The starting design was a 65-residue helical minibinder that laid its first two helices across a patch of helices and loops on its target, a DUF2240 family protein from Methanofollis. All structures and binding changes described here were predicted by computer, and none was measured at the bench.

Target sequence: MSLKVTVAAPFKQMHRGDLDKNQFVFFLALDRKWMNVDQAHTVLRLAASAGLVRIEGGKISPLFDVSSVSIPLGFRPGEEIFAAPDPCSDLVARIARETGQKEQEVVAAMNRTIEEFDGNLRVEAAAVLLARTYGVGWSDLLPALRENLLREK

Starting design: MRTIDEQTELLAELAADLNDDEQEWLFRSFENYIRLFVSPEEIAAARARFRRLTRRFRRRRRRRR

A model of the two together, with the target as the first chain:
């Protein structure tokens, strides 16, 4: 299940280019009853952190082409969208896609990098260093990487 | 096996072209591992050295292009 589809739904099905926070939460929690109010606020925070929306003055604007997103009939977001962000997995997938490598090959290169530090390199840091080496952008993932670092003290 | 100073230098070389926020995050993630073995004073020294080395490596890479 995709966070992107969940975020796109209120804009697409309400035929709006932007929404305020109450409209966004109402659609997810009260209209569709896909989640509770607290979970809808969590989706909004995750969407902003993932670069899917901009929130400015209480107005929420999508940063992607909503019209290009298909919302399957009977779609309902799964519990996985509430999992803590996994920016490492996201970055590994991005590197693989942009370089034409399999994800297993990217992980193998990450492991070789970690070995150069005698294991004193966090797996997310190895992915970041590889992204830089391959010219793959990763700065949009920095907020999630910071959050994960704080939680893993 | 590399010493902490050698690992710091390697990290700086690999991270030289990252921006300041990205470099700070990267050093914080490394610091979390090494603070089990080194003092806070040694960490502060490693951070200062990391910042100096990233500037030096960035200049070197720009010249090579």

In the binder's first helix, Gln7, Leu10, Leu11 and Leu14 gathered around target Phe117. In the following loop, Asp17 formed a salt bridge with target Arg132. The second helix set Trp25 and Leu26 against a largely hydrophobic surface, then ran past the target loop containing Asn120 and Arg122. Throughout, residues numbered above 100 belong to the target.

## Step 1: Positions 7, 22 and 26

Gln7Leu, Glu22Phe and Leu26Ile together were computed to be strongly unfavorable, and the starting design was kept. The variant could not be placed reliably, so its contacts were unknown. Leucine could not have reproduced the side-chain hydrogen bonding of Gln7, which engaged target Phe117, Asp118 and Asn120, nor phenylalanine the bond from Glu22 to Ser139. Either loss, or the altered branching at position 26, may have contributed.

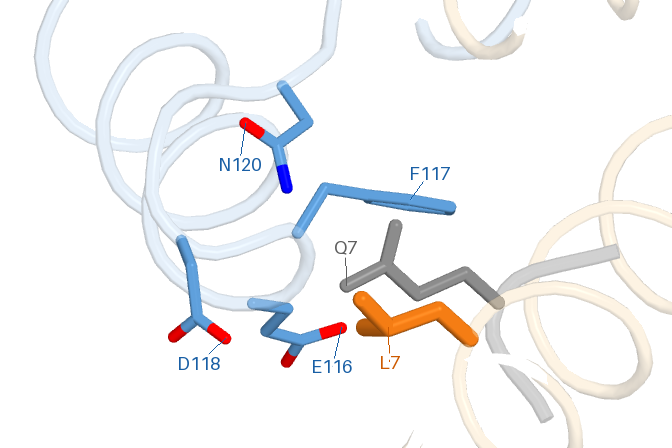
Gln7Leu beside target Glu116, Phe117, Asp118 and Asn120, with the old side chain gray, the new one orange and target residues blue. Only one of the repeated predictions is pictured each time, with dashes for its possible hydrogen bonds; some don't hold up in repeat predictions, and the text doesn't count them.

## Step 2: Position 22

With Glu22Tyr alone, predicted affinity decreased. In the second helix, Glu22 had rested against target Trp138 and hydrogen-bonded to Ser139. No dependable arrangement emerged for the variant, but a bulky ring may have suited this site less well than a flexible polar chain.

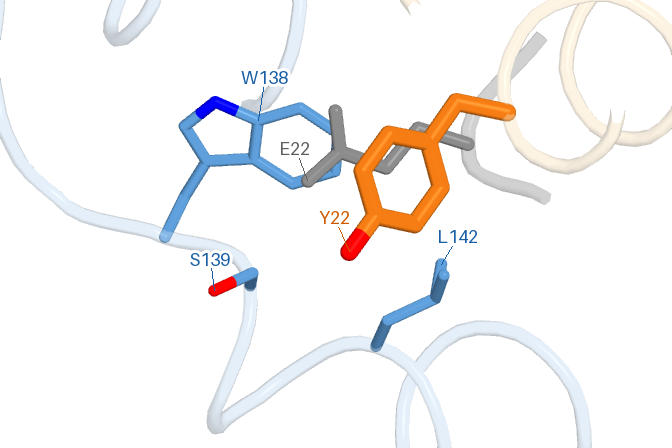
Glu22Tyr near target Trp138, Ser139 and Leu142.

## Step 3: Positions 15, 22 and 30

Ala15Leu, Glu22His and Phe30Asp sent computed binding sharply down and left the binder's placement uncertain. Ala15, in the first helix, had made no consistent target contact, and Phe30, in the second, had only grazed Phe117 and Asn120. A charge near target Phe117 or disturbed packing within the binder could have added to any cost of replacing Glu22.

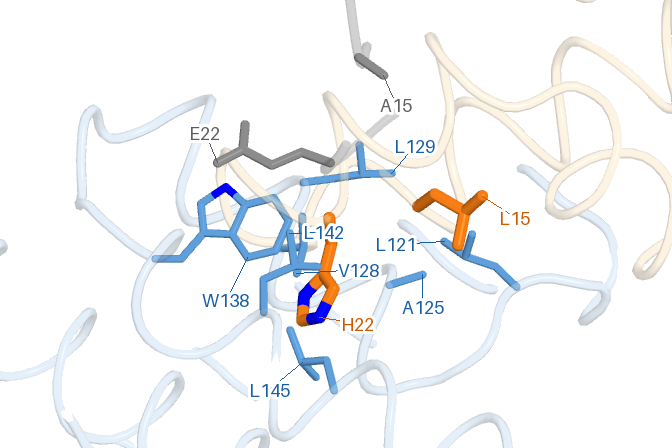
Glu22His and Ala15Leu, overlaid on the earlier pose, with target Leu121, Val128, Leu129 and Trp138.

## Step 4: Positions 22 and 30

Pairing Glu22His with Phe30Tyr was computed to be unfavorable and gave no trustworthy complex. Histidine may have been a poor replacement for glutamate beside target Trp138 and Ser139, although its effect could not be separated from that of the new hydroxyl at position 30.

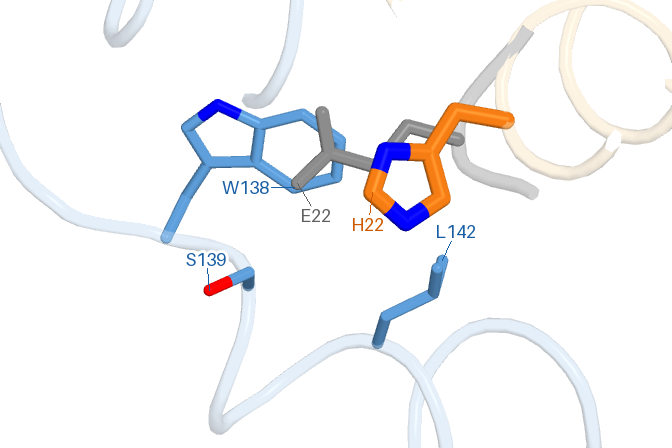
Glu22His beside target Trp138, Ser139 and Leu142.

## Step 5: Positions 26, 29 and 33

After Leu26Val, Ser29Tyr and Tyr33Asp, predicted affinity decreased, leaving the starting design still ahead. Along the second helix, Leu26 had touched target Ala125 and Leu129, Ser29 had met Arg122, and Tyr33 had covered Gly119, Asn120 and Arg122. The new contacts were unresolved, but valine may have been too short, or tyrosine too large for position 29.

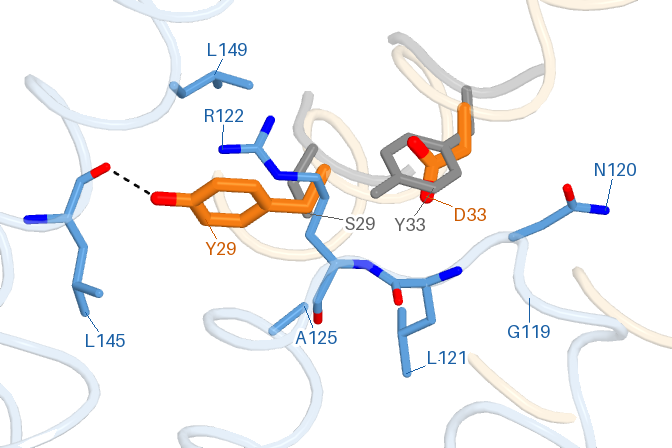
Ser29Tyr and Tyr33Asp along the target loop from Gly119 to Arg122.

## Step 6: Position 33

Tyr33Pro greatly increased predicted affinity, and the variant became the best design so far. Proline kept the contacts with target Asn120 and Arg122 and exchanged Gly119 for Leu121. Nearby, binder Ser29 gained a backbone-to-backbone hydrogen bond with Arg122, and Phe30 settled against Phe117. Proline lacks an amide hydrogen and often disrupts helices, but here its compact ring may have let the helix approach the target loop more closely.

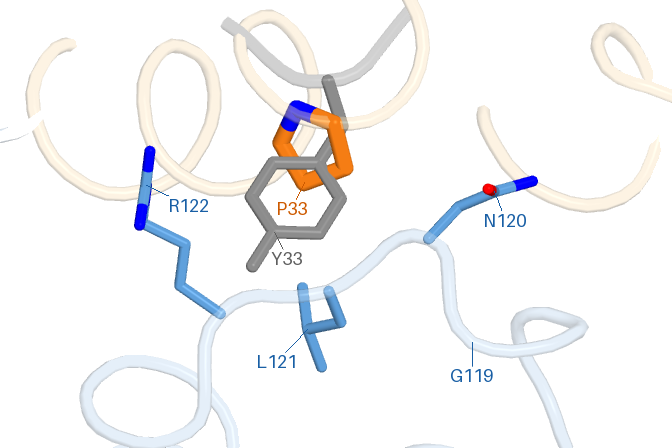
Tyr33Pro with target Gly119, Asn120, Leu121 and Arg122.

## Step 7: Positions 1 and 25

When Met1Asn and Trp25Phe were added, computed binding went up, and both were carried forward. The terminal residue only brushed target Asp118 in either form. Phe25 gave up tryptophan's contact with Ala125 and its hydrogen bond to the Leu145 backbone, but stayed among Glu124, Val128, Leu142, Leu145, Arg146 and Leu149. Binder Asn32 also took over from Pro33 against Arg122. The smaller ring may have seated the helix better, though neither substitution was tested alone.

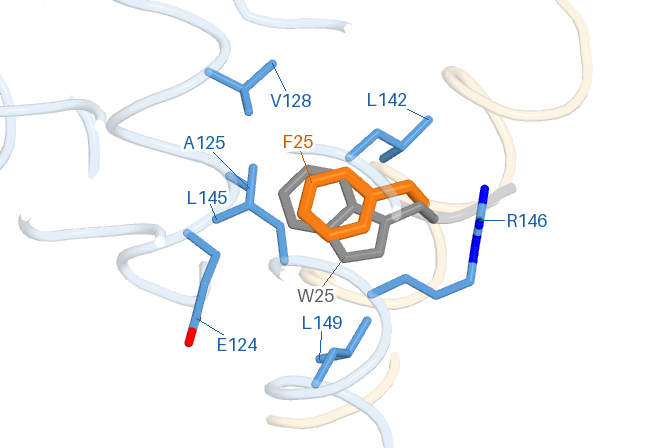
Trp25Phe among target Glu124, Val128, Leu142, Leu145, Arg146 and Leu149.

## Step 8: Positions 1, 22 and 29

Asn1Ser, Glu22Gln and Ser29Gly were jointly computed to be favorable, and all entered the best design so far. Ser1 remained peripheral, and Gln22 still leaned on target Trp138. Gly29 lost serine's packing against Arg122 but preserved the backbone hydrogen bond. Binder Gln7 regained a bond to the Phe117 backbone, and Phe25 reached Ala125. Removing a side chain where the backbones met plausibly eased the fit, but the gain belonged to the whole set.

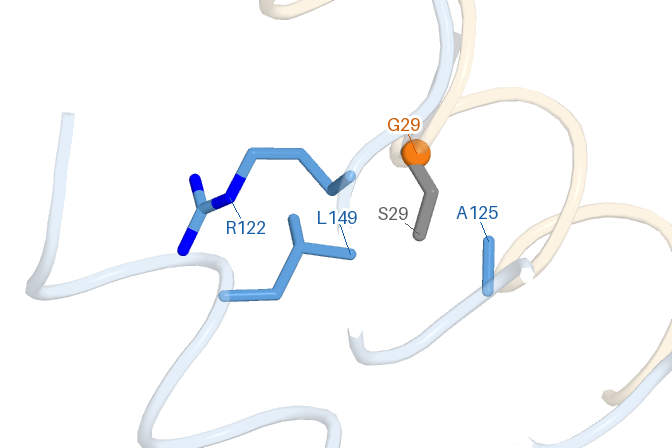
Ser29Gly near target Arg122, Ala125 and Leu149.

## Step 9: Position 26

Leu26Phe caused a large decrease in predicted affinity. The ring touched the same target residues as leucine: Ala125, Val128 and Leu129. Farther along the helix, however, Asn32 lost its hydrogen bond and packing with Arg122, while Arg28 met Leu150. This suggested that the extra bulk had nudged the helix out of position.

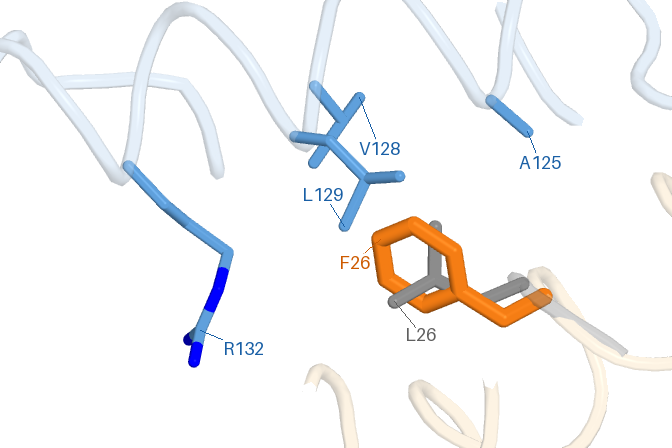
Leu26Phe against target Ala125, Val128, Leu129 and Arg132.

## Step 10: Positions 21, 28 and 32

With Asp21Tyr, Arg28Glu and Asn32Tyr in the second helix, computed binding went down steeply, and the binder had no well-defined position. Asp21 had formed a salt bridge with target Arg146, Asn32 had bonded to Arg122, and Arg28 had only skimmed Leu149 and Leu150. Replacing the small polar partners of both target arginines with large rings was a plausible cause.

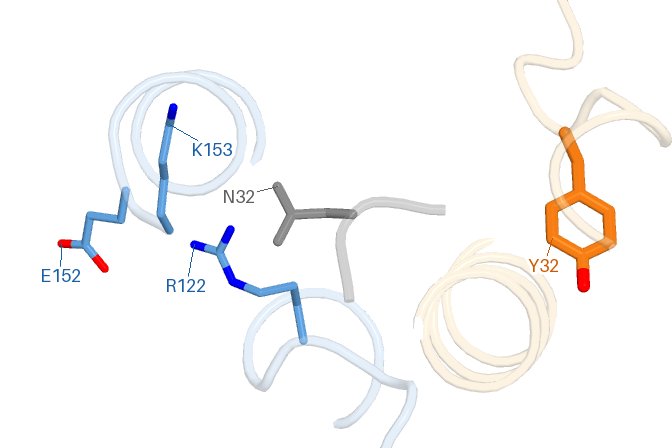
Asn32Tyr, overlaid on the earlier pose, near target Arg122, Glu152 and Lys153.

## Step 11: Position 18

Leu18Phe left predicted affinity essentially unchanged and was not adopted. From the loop between the helices, phenylalanine kept leucine's contacts with target Arg132 and Trp138 and extended to Val128 and Leu129. Binder Leu10 also reached Glu116, but Leu14 lost its backbone hydrogen bond to Arg132, and Phe25 left Ala125. The gains and losses apparently balanced.

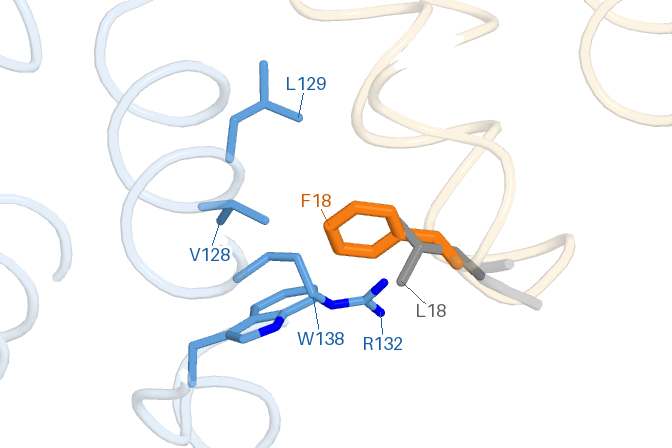
Leu18Phe with target Val128, Leu129, Arg132 and Trp138.

## Step 12: Positions 11, 26 and 28

The combination of Leu11Glu, Leu26Ser and Arg28Ala was computed to be highly unfavorable, with no reliable bound structure. Leu11 had lain against target Phe117 and Leu26 against Ala125, Val128 and Leu129, whereas Arg28 had been marginal. Polar groups are costly to remove from water, so the leucine replacements were the likelier cause.

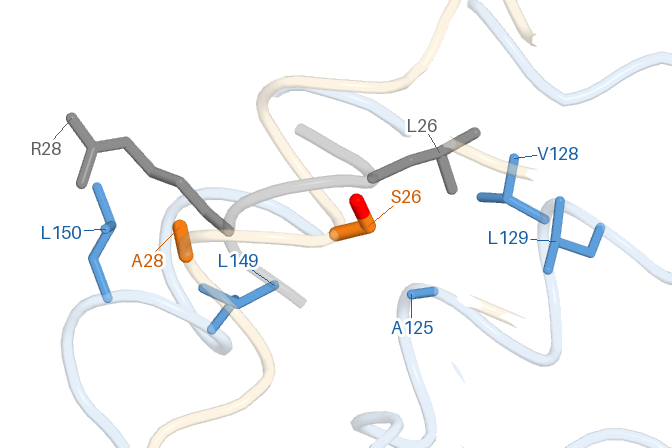
Leu26Ser and Arg28Ala, overlaid on the earlier pose, with target Ala125, Val128, Leu129, Leu149 and Leu150.

## Step 13: Positions 10 and 18

When Leu10Arg accompanied Leu18Phe, computed binding stayed about level, and neither was kept. Arg10 maintained contact with target Phe117 and added packing and a salt bridge with Glu116, while Phe18 behaved as before. Among other shifts, binder Asp17 replaced Leu14 in bonding through its backbone to Arg132, and Asn32 switched its hydrogen bond from Arg122 to the Leu149 backbone. The new charge pair may have done little more than repay the cost of shedding water.

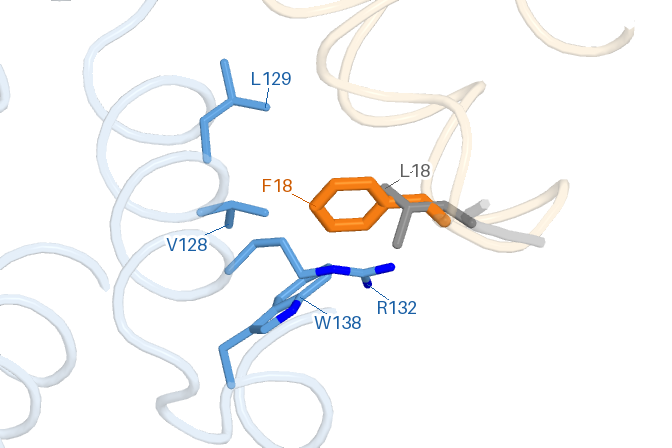
Leu18Phe beside target Val128, Leu129, Arg132 and Trp138.

## Step 14: Positions 18 and 37

Leu18Phe with Phe37Ile was computed to be roughly neutral and was set aside. Phe18 again broadened its contacts, while the bonds from binder Leu14 and Asn32 to target Arg132 and Arg122, respectively, were lost. In the loop after the second helix, either residue at position 37 scarcely reached Asn120, which probably made that exchange easy to tolerate.

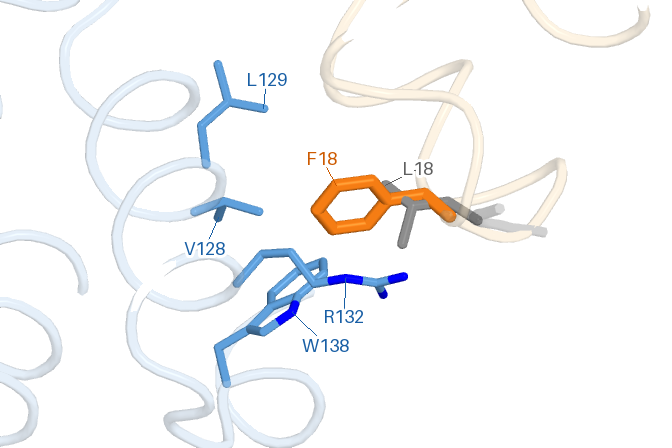
Leu18Phe among target Val128, Leu129, Arg132 and Trp138.

## Step 15: Positions 2, 11 and 33

Arg2Asn, Leu11Ile and Pro33Asn decreased predicted affinity greatly. Near the binder's amino terminus, Asn2 kept the hydrogen bonds to target Glu116 and Asp118 but lost the Glu116 salt bridge. Ile11 still touched Phe117. Asn33 bonded to the Gly119 and Asn120 backbones and traded Leu121 for Arg122, from which binder Asn32 withdrew. The added hydrogen bonds seemingly could not offset the lost charge or altered shapes, though no single cause was isolated.

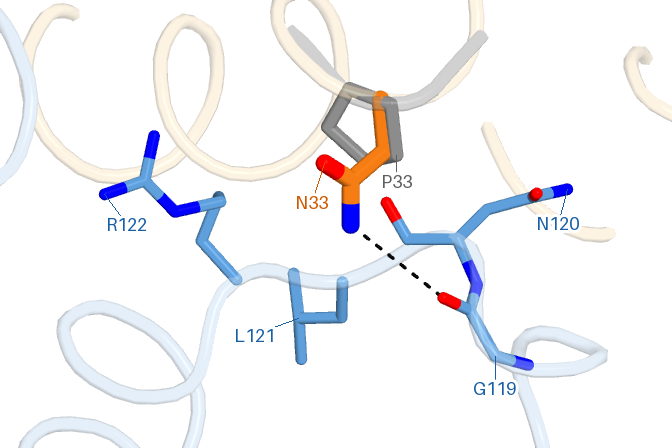
Pro33Asn with target Gly119, Asn120, Leu121 and Arg122.

## Step 16: Position 37

Phe37Tyr made no appreciable difference to computed binding and was not retained. Tyrosine turned a glancing contact with target Asn120 into a hydrogen bond, and binder Pro33 reached Arg122. In a possibly offsetting change, Gln7 lost its bond to the Phe117 backbone and Asn32 released Arg122.

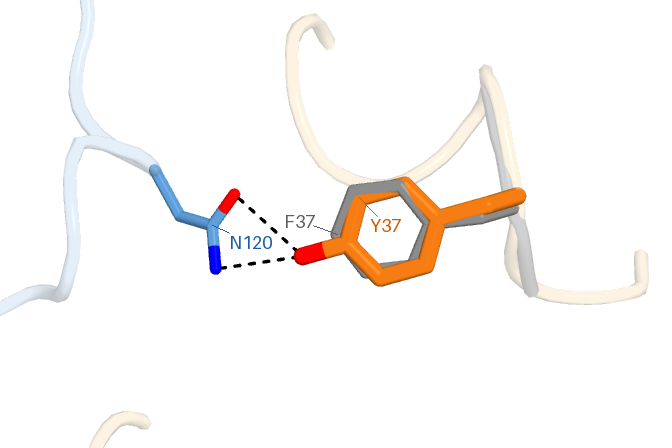
Phe37Tyr beside target Asn120.

## The final design and what the target favored

The best design overall came from step 8 and carried Met1Ser, Glu22Gln, Trp25Phe, Ser29Gly and Tyr33Pro. Its interface was modelled with confidence, and its predicted affinity was far above that of the starting design.

Final design: SRTIDEQTELLAELAADLNDDQQEFLFRGFENPIRLFVSPEEIAAARARFRRLTRRFRRRRRRRR

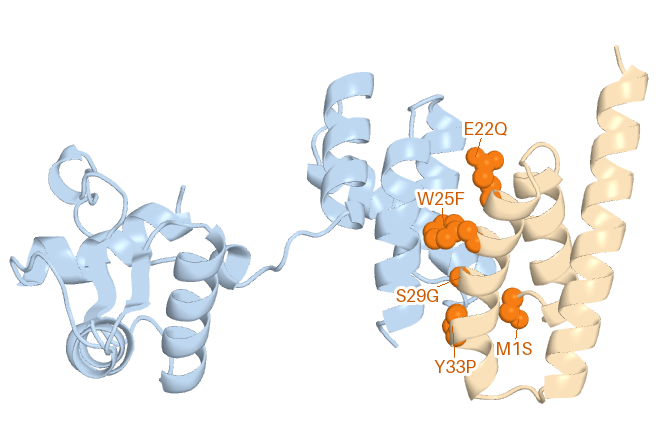
The final complex, with the target pale blue, the binder pale orange and side chains that differ from the start as orange spheres.

The predictions favored a hydrophobic center with polar partners around it. Binder Leu10, Leu11, Leu14 and Phe30 surrounded target Phe117, while phenylalanine at position 25 and leucine at 26 fitted the helical surface around Val128. At the edges, binder Arg2, Asp17 and Asp21 paired with target Glu116, Arg132 and Arg146, respectively, and the amides of Gln7 and Asn32 supplied hydrogen bonds, although none of these was tested alone. Facing the target loop from Asn120 to Arg122, compact residues were preferred: proline at position 33 on the clearest evidence, and glycine at 29 as part of a group.

The predictions argued against rings at positions 22 and 26, where glutamine or glutamate and leucine, respectively, served better. Less directly, they disfavored polar replacements for Leu11 and Leu26 and bulky ones at positions 21, 29 and 32. Positions 10, 18 and 37 tolerated the substitutions tried, but extra contacts there brought no computed gain.